# Side-chain swaps in a minibinder against a Mesocestoides corti SCP domain protein

The target was an SCP domain-containing protein from Mesocestoides corti.

Target sequence: MLKLLSLLILTWHVLAEVPTDEERKAILECHTSLREHVNPPASNMMLMNYSIEMENLAVTYFADCRPPRNREPFQGTFELLFHDLPEKSQYVQELCKVNGNDYDYEKDDCSRSCREYYHMVRATLTQVGCALKACPNRNDASNSTYTLVCIYKPG

Starting binder: DKLEEYLSKVKEIIERSKDGGEKLEQKRKLFEKLQAAAAVYKEVKAAGDDEDALADAAVDLYELMEEASDLMPFGMTGQDLQDVVFQELN

Folding the sequences together gives this model.
């Protein structure tokens, strides 16, 4: 029993992770750069700050590798999930690859994949916080991957 | 009803896409799962006697709506999804 509890604690530690201060800075810089270079330029783009409060929400949002059953703690927020990441050491790099190349602002239309871009450049956002969660691959439950969860405010 | 409006829009986008063969069939199968999850959610909500079952049905539906938003190039936000499933406006 004691060894089983110790194993569960070690497994929990490996599966849940918050960014380092350097990673927090990089996450914010990626968002700021993307938001400053939207096409067409936005005159109403709010300044975004990294938020420990949103980071704490990100830790709990995907605790079961599924959306939460109780959404009241997340009122007024918005979430963005990056599923099936193969390595935790590169999640900031994957986040920073998001771009607006597929989005046509005049038609409000997307040629391939715009979900991340569309949400990350929402002009009203002022806060972001992220956490990494080890989760089974959605297509192969025997393969463990990572999901990056970012919580934004206002939602 | 917002859920039926959402389902109708998803169906239209999938059928108007230029995808062919296997990719189109994968999207149609996802839509079938959405319809099934929506039906379960409505049935459990109408019965009104099992809060845990309603919460489970809502999470199942929300997961599928998130997966569907990955496939569709339109601007549905997470708040729109929450409004459809979790925030009753009436």
């Amino acid at each position: 029993m004691l060894k089983l509890l110790s194993l569960l604690i070690l497994t929990w530690h490996v599966l849940a992770e918050v960014p380092t201060d350097e990673e927090r800075k990089a996450i914010l810089e990626c968002h700021t750069s993307l938001r400053e270079h939207v096409n067409p330029p936005a005159s109403n783009m709010m300044l975004m700050n990294y938020s420990i409060e949103m980071e704490n929400l990100a830790v709990t949002y995907f605790a079961d590798c599924r959306p939460p059953r109780n959404r009241e703690p997340f009122q007024g927020t918005f979430e963005l999930l990056f599923h099936d990441l193969p390595e935790k050491s590169q999640y900031v790099q994957e986040l920073c690859k998001v771009n607006g190349n597929d989005y046509d602002y005049e038609k409000d239309d997307c040629s391939r994949s715009c979900r991340e871009y569309y949400h990350m450049v929402r002009a009203t956002l002022t806060q972001v916080g992220c956490a990494l969660k080890a989760c089974p691959n959605r297509n192969d439950a025997s393969n463990s991957t990572y999901t990056l969860v970012c919580i934004y405010k206002p939602g | 009803d917002k859920l039926e409006e959402y389902l109708s829009k998803v169906k239209e986008i999938i059928e108007r896409s230029k995808d062919g063969g296997e990719k189109l069939e994968q999207k149609r199968k996802l839509f079938e799962k959405l319809q099934a999850a929506a039906a379960v959610y409505k049935e459990v909500k109408a019965a009104g006697d099992d809060e845990d079952a309603l919460a489970d049905a809502a999470v199942d539906l929300y997961e599928l709506m998130e997966e569907a938003s990955d496939l569709m190039p339109f601007g549905m936000t997470g708040q729109d999804l929450q409004d459809v499933v979790f925030q009753e406006l009436n």

All structures and outcomes here come from computation, not from an assay.

## Design 1

Swapping the binder's Ser69 to Trp left predicted affinity about level. This helix 3 serine had only grazed the target's Arg115. The indole lay against that arginine, but contacts with the target's Arg71 and His119 were lost, perhaps cancelling any benefit. The starting binder remained the incumbent.

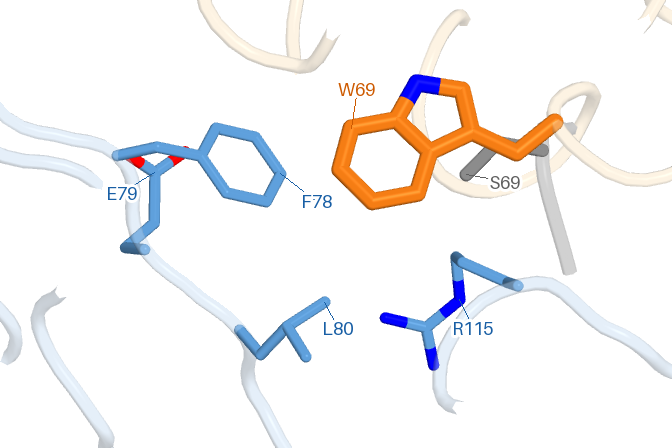
Ser69 to Trp near the target's Phe78, Glu79, Leu80 and Arg115, with the old side chain gray, the new one orange and target residues blue. Only one of the repeated predictions is pictured each time, with dashes for its possible hydrogen bonds; the description keeps to bonds found in a majority of the models.

## Design 2

With Met76 to Phe, in helix 4, predicted binding was better. The methionine's backbone had hydrogen-bonded to the target's His119, whereas the phenylalanine made no consistent target contact. The binder's Val59 reached the target's Arg66, but other contacts disappeared, so the interface offered no clear explanation. This became the incumbent.

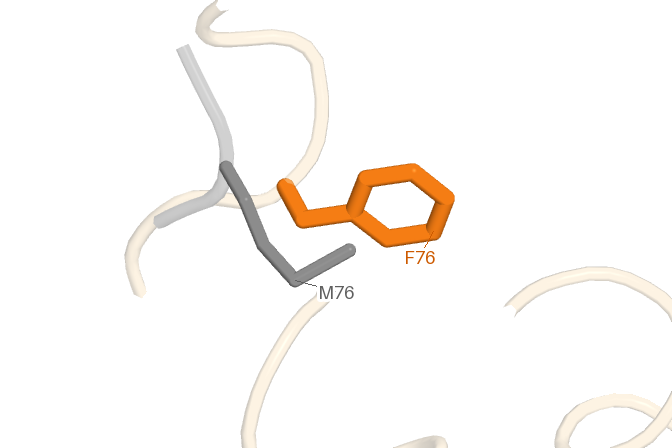
Met76 to Phe, with no target residue near enough to draw.

## Design 3

The variant combining Glu66 to Gln, Gly78 to Ala and Gln82 to His was predicted to bind worse. Glu66 had rested against the target's Leu81 and His83, hydrogen-bonding to the latter; glutamine bonded to the target's Glu79 instead. Ala78 met the target's His119, and His82 traded bonds to the target's Thr77 and Glu79 for one to Arg71. Losing the histidine bond may have hurt, but no swap was tested alone. None was kept.

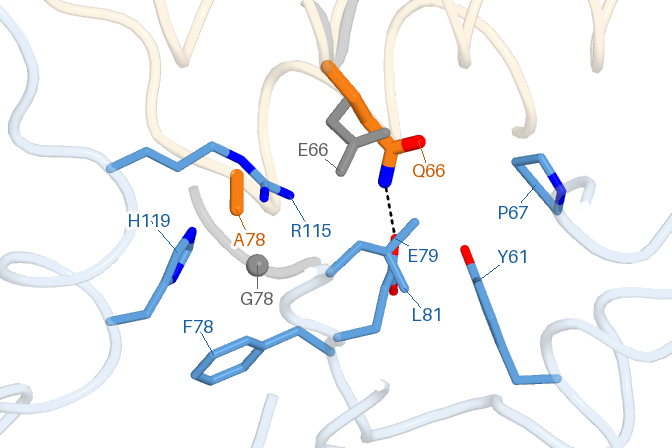
Glu66 to Gln and Gly78 to Ala, with target residues including Glu79, Leu81 and His119.

## Design 4

Ser69 to Gln, Asp70 to Asn and Phe74 to Val together lowered predicted affinity. Gln69 still touched the target's Arg115, while Asn70 mostly withdrew from it. In the binder's loop, Phe74 had nestled among the target's Tyr103, Cys110, Cys114 and Tyr118, and the smaller valine missed Cys114. Either less buried surface or the missing charge could account for the drop. The incumbent stayed.

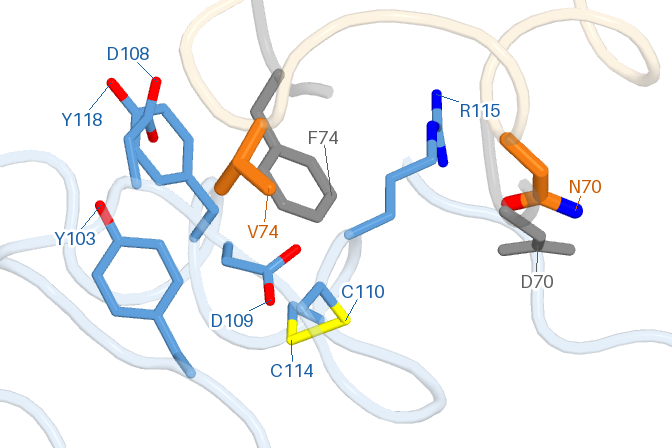
Phe74 to Val and Asp70 to Asn, with the target's Tyr103, Cys110, Cys114, Arg115 and Tyr118.

## Design 5

With Asp56 to Asn, Glu63 to Asp and Phe86 to Leu, predicted binding was far worse. Asn56 gave up a salt bridge to the target's Arg69. The shorter Asp63 kept its bridge to the target's Arg66 but no longer lay along that side chain, and Leu86 lost the ring's contact with the target's Arg71. The binder also moved. Loosening three arginine contacts at once may have been too much, and the design was dropped.

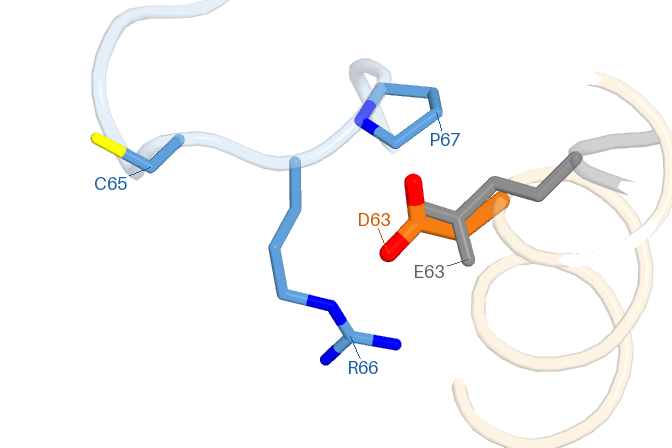
Glu63 to Asp beside the target's Cys65, Arg66 and Pro67.

## Design 6

The variant with Gln79 to Leu and Asp80 to Glu was predicted to bind far better. Neither helix 4 position had been doing much at the interface. Now the binder settled differently, with Leu79 against the target's Cys114, Arg115 and Tyr118, and the longer Glu80 reaching that same tyrosine.

Leucine plausibly suited this patch because a cysteine, an aromatic ring and an arginine's aliphatic stem all offer nonpolar surface. The credit could not be divided between the swaps, and both entered the incumbent.

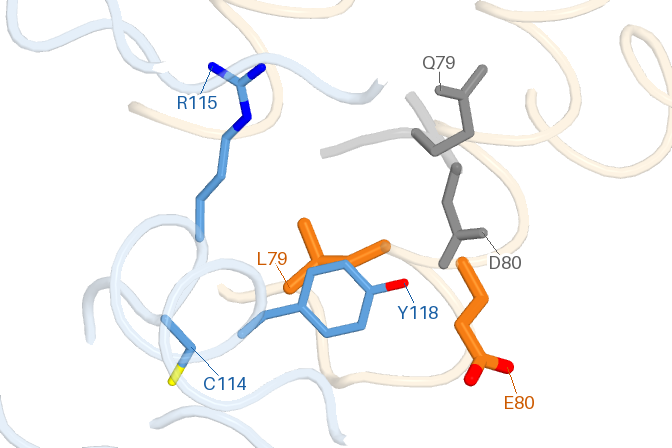
Gln79 to Leu and Asp80 to Glu by the target's Cys114, Arg115 and Tyr118, with the old binder overlaid on the new pose.

## Design 7

Glu66 to Asp gave roughly equal predicted affinity. The shorter acid retained both the hydrogen bond to the target's His83 and the salt bridge to its Arg115, suggesting that the carboxylate mattered more than its reach. The incumbent was unchanged.

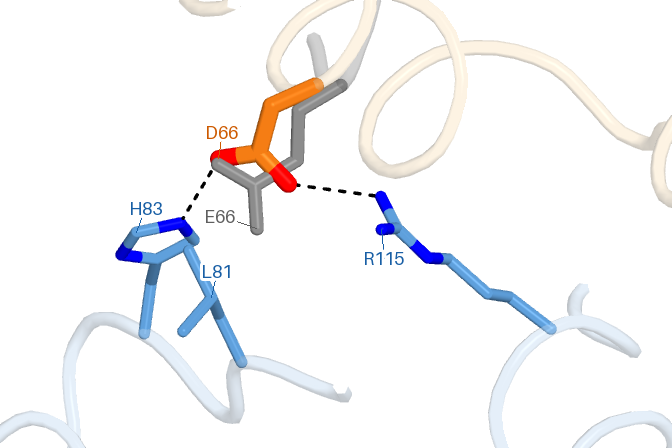
Glu66 to Asp with the target's Leu81, His83 and Arg115.

## Design 8

With Phe76 back to Met, predicted binding was essentially unaffected. In the new orientation, Phe76 sat among the target's Tyr103, Tyr117, Tyr118 and Val121, its backbone bonded to Asp108. Methionine kept all of this except the valine contact, so a flexible hydrophobe apparently served here too. The incumbent retained Phe.

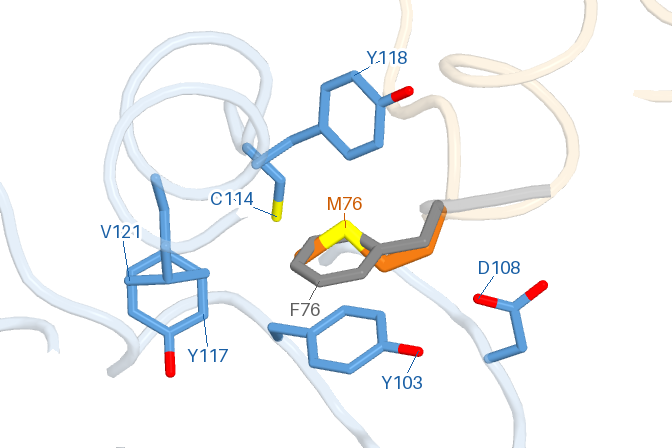
Phe76 to Met among the target's Tyr103, Asp108, Tyr117, Tyr118 and Val121.

## Design 9

The variant with Glu66 to Asp, Asp70 to Glu and Thr77 to Ser was predicted to bind better. Asp66 kept its polar bonds, and Ser77 preserved threonine's backbone and side-chain bonds to the target's Asp108. Glu70 held the salt bridge to the target's Arg138, gained contact with its Arg115 and no longer sat close to its negatively charged Glu116.

Since Asp66 alone had been neutral, relief of repulsion at position 70 was an attractive explanation, though an unproven one. All three swaps were carried forward.

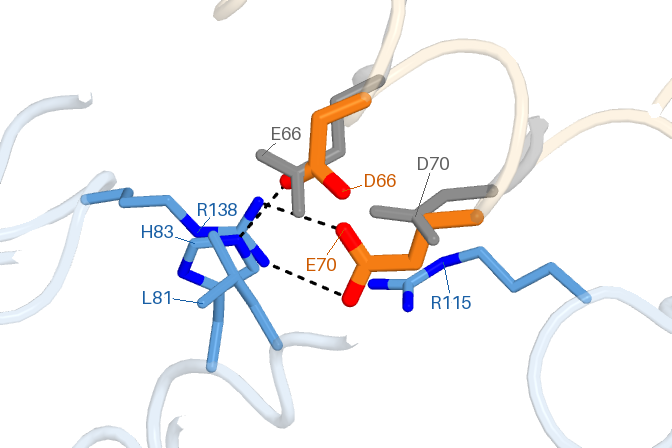
Glu66 to Asp and Asp70 to Glu with the target's Leu81, His83, Arg115 and Arg138.

## Design 10

Glu80 to Arg caused a large loss in predicted affinity. Glutamate had leaned on the target's Tyr118, while arginine merely brushed its Gly155. The binder moved, and its Phe76 lost contact with the target's Tyr103 and Asp108. A positive charge may be unwelcome on a face bearing the target's Arg115 and Arg122. The incumbent stood.

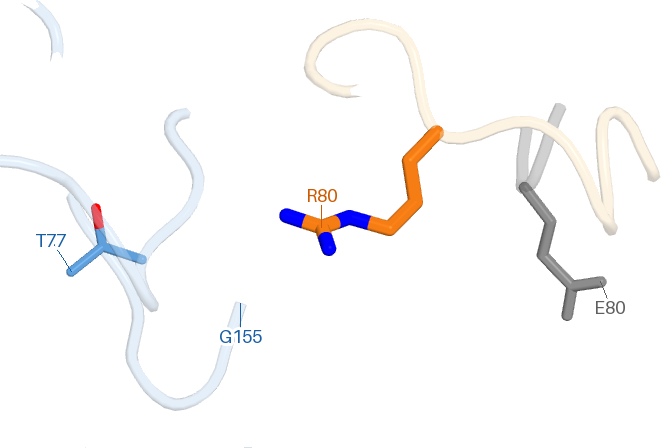
Glu80 to Arg with the target's Thr77 and Gly155, the old binder overlaid on the new pose.

## Design 11

With Gly75 to Asn, predicted binding was much worse. This loop glycine had made little contact, whereas asparagine hydrogen-bonded to the target's Asp108. Yet the binder was displaced, losing contacts with the target's Arg69, Arg71 and Tyr103. The loop probably needed glycine's small size or backbone freedom more than extra hydrogen bonds, and the swap was discarded.

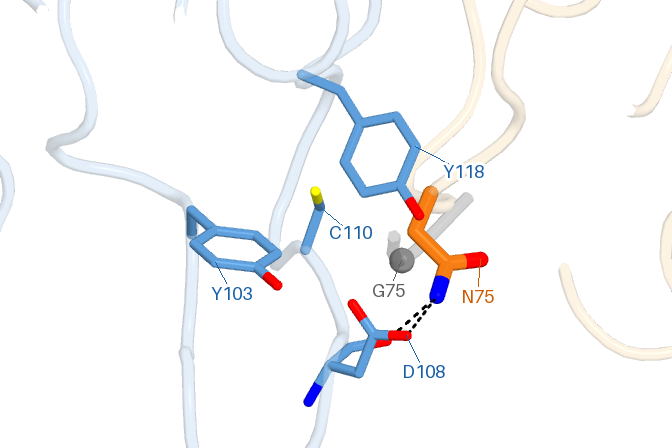
Gly75 to Asn near the target's Tyr103, Asp108, Cys110 and Tyr118.

## Design 12

The variant with Asp52 to Glu, Asp60 to Glu and Asp83 to Asn was predicted to bind about as well. The lengthened helix 3 acids kept their respective salt bridges to the target's Arg69 and Arg66. Asn83 lost the bonds to the target's Tyr118 and Arg122, but the binder's Glu80 took over both, which may have compensated. The incumbent stayed.

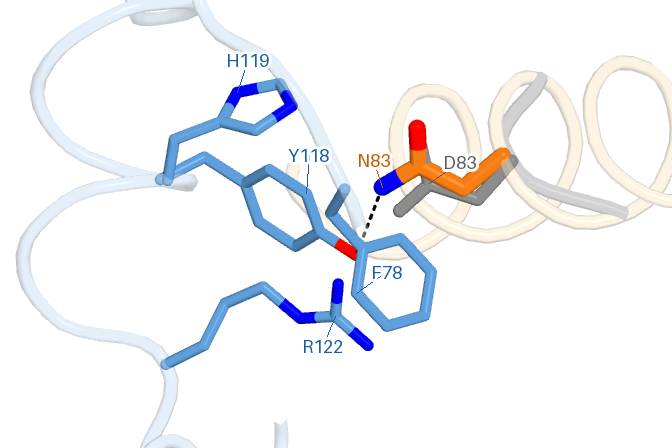
Asp83 to Asn with the target's Phe78, Tyr118, His119 and Arg122.

## Design 13

Asp56 to Asn with Asn90 to Arg left predicted affinity about even. Asn56 replaced its salt bridge to the target's Arg69 with a hydrogen bond. At the binder's C terminus, Arg90 bonded to the backbone of the target's Phe74 but brought positive charge close to its Arg71. These effects may have balanced, and neither swap was kept.

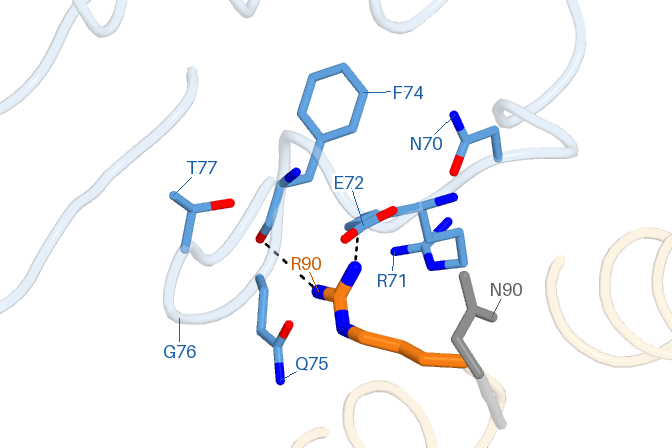
Asn90 to Arg beside the target's Arg71, Phe74 and neighboring residues.

## Design 14

With Pro73 to Ser and Phe76 to Met, predicted binding was far worse. The loop proline had rested on the target's Cys110 and Arg112; serine still touched the cysteine and bonded to the arginine's backbone. However, the binder shifted, Met76 left the tyrosine cluster, and Ser77 let go of the target's Asp108.

Met76 had been tolerated in design 8, so suspicion fell on the loss of proline's rigidity, alone or in combination. The incumbent was retained.

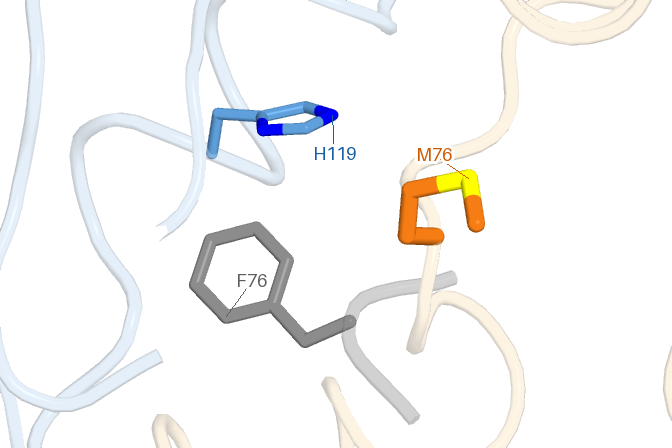
Phe76 to Met near the target's His119, with the old binder overlaid on the new pose.

## Design 15

The variant with Phe74 to Trp, Phe76 to Tyr and Glu80 to Arg was predicted to bind worse. Trp74, like phenylalanine, only skimmed the target's Cys110 and Cys114. Tyr76 stayed among the target's tyrosines but missed its Val121. Arg80 did reach the target's Tyr118 this time, yet its showing in design 10 made the charge reversal a likely contributor. None of the swaps was kept.

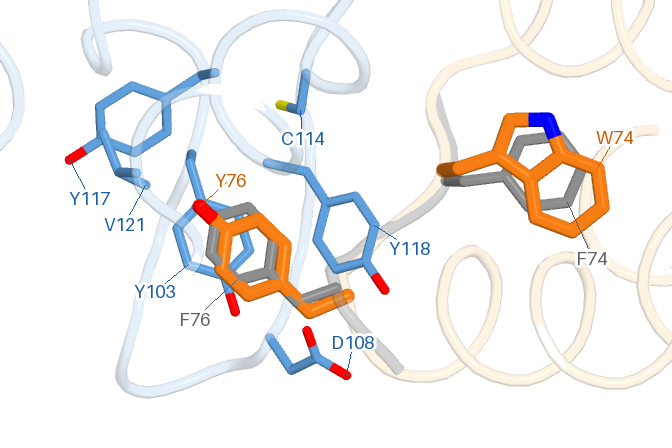
Phe76 to Tyr and Phe74 to Trp, with the target's Tyr103, Cys114, Tyr117, Tyr118 and Val121.

## What the target wants

Design 9 was the best overall, with a confidently modelled interface and far better predicted binding than the start. It carried Asp66, Glu70, Phe76, Ser77, Leu79 and Glu80.

Final binder: DKLEEYLSKVKEIIERSKDGGEKLEQKRKLFEKLQAAAAVYKEVKAAGDDEDALADAAVDLYELMDEASELMPFGFSGLELQDVVFQELN

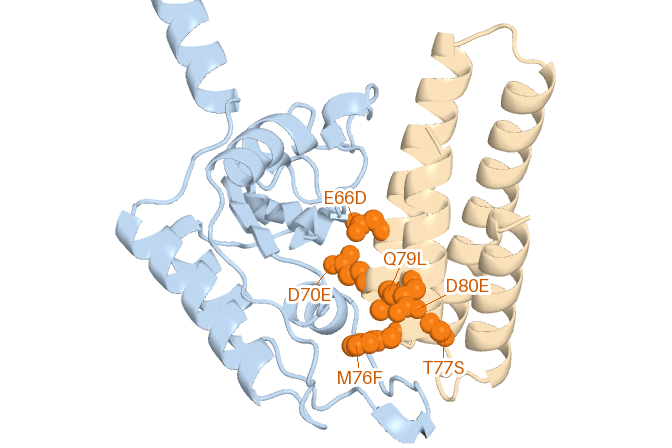
The final complex, with the target pale blue, the binder pale orange and side chains that differ from the start as orange spheres.

The predictions favored an acidic helix 3 facing the target's arginines: binder positions 52 and 56 toward Arg69, 60 and 63 toward Arg66, 66 toward Arg115 and His83, and 70 toward Arg138. Either acid served at 52, 60 and 66, and Asn was tolerated at 56 in one combination. The binder's Val59 and Tyr62 added contact around the target's Pro67.

On helix 4, they favored hydrophobes for the patch around the target's Tyr118, with Phe or Met at 76 and Leu at 79. Nearby, a small hydroxyl side chain at 77 met the target's Asp108, and an acid at 80 or 83 met its Arg122.

They argued against Arg at binder position 80, against replacing Gly75 and, less certainly, against replacing Pro73. New hydrogen bonds in that loop did not pay off when the binder's hydrophobic contacts were disturbed.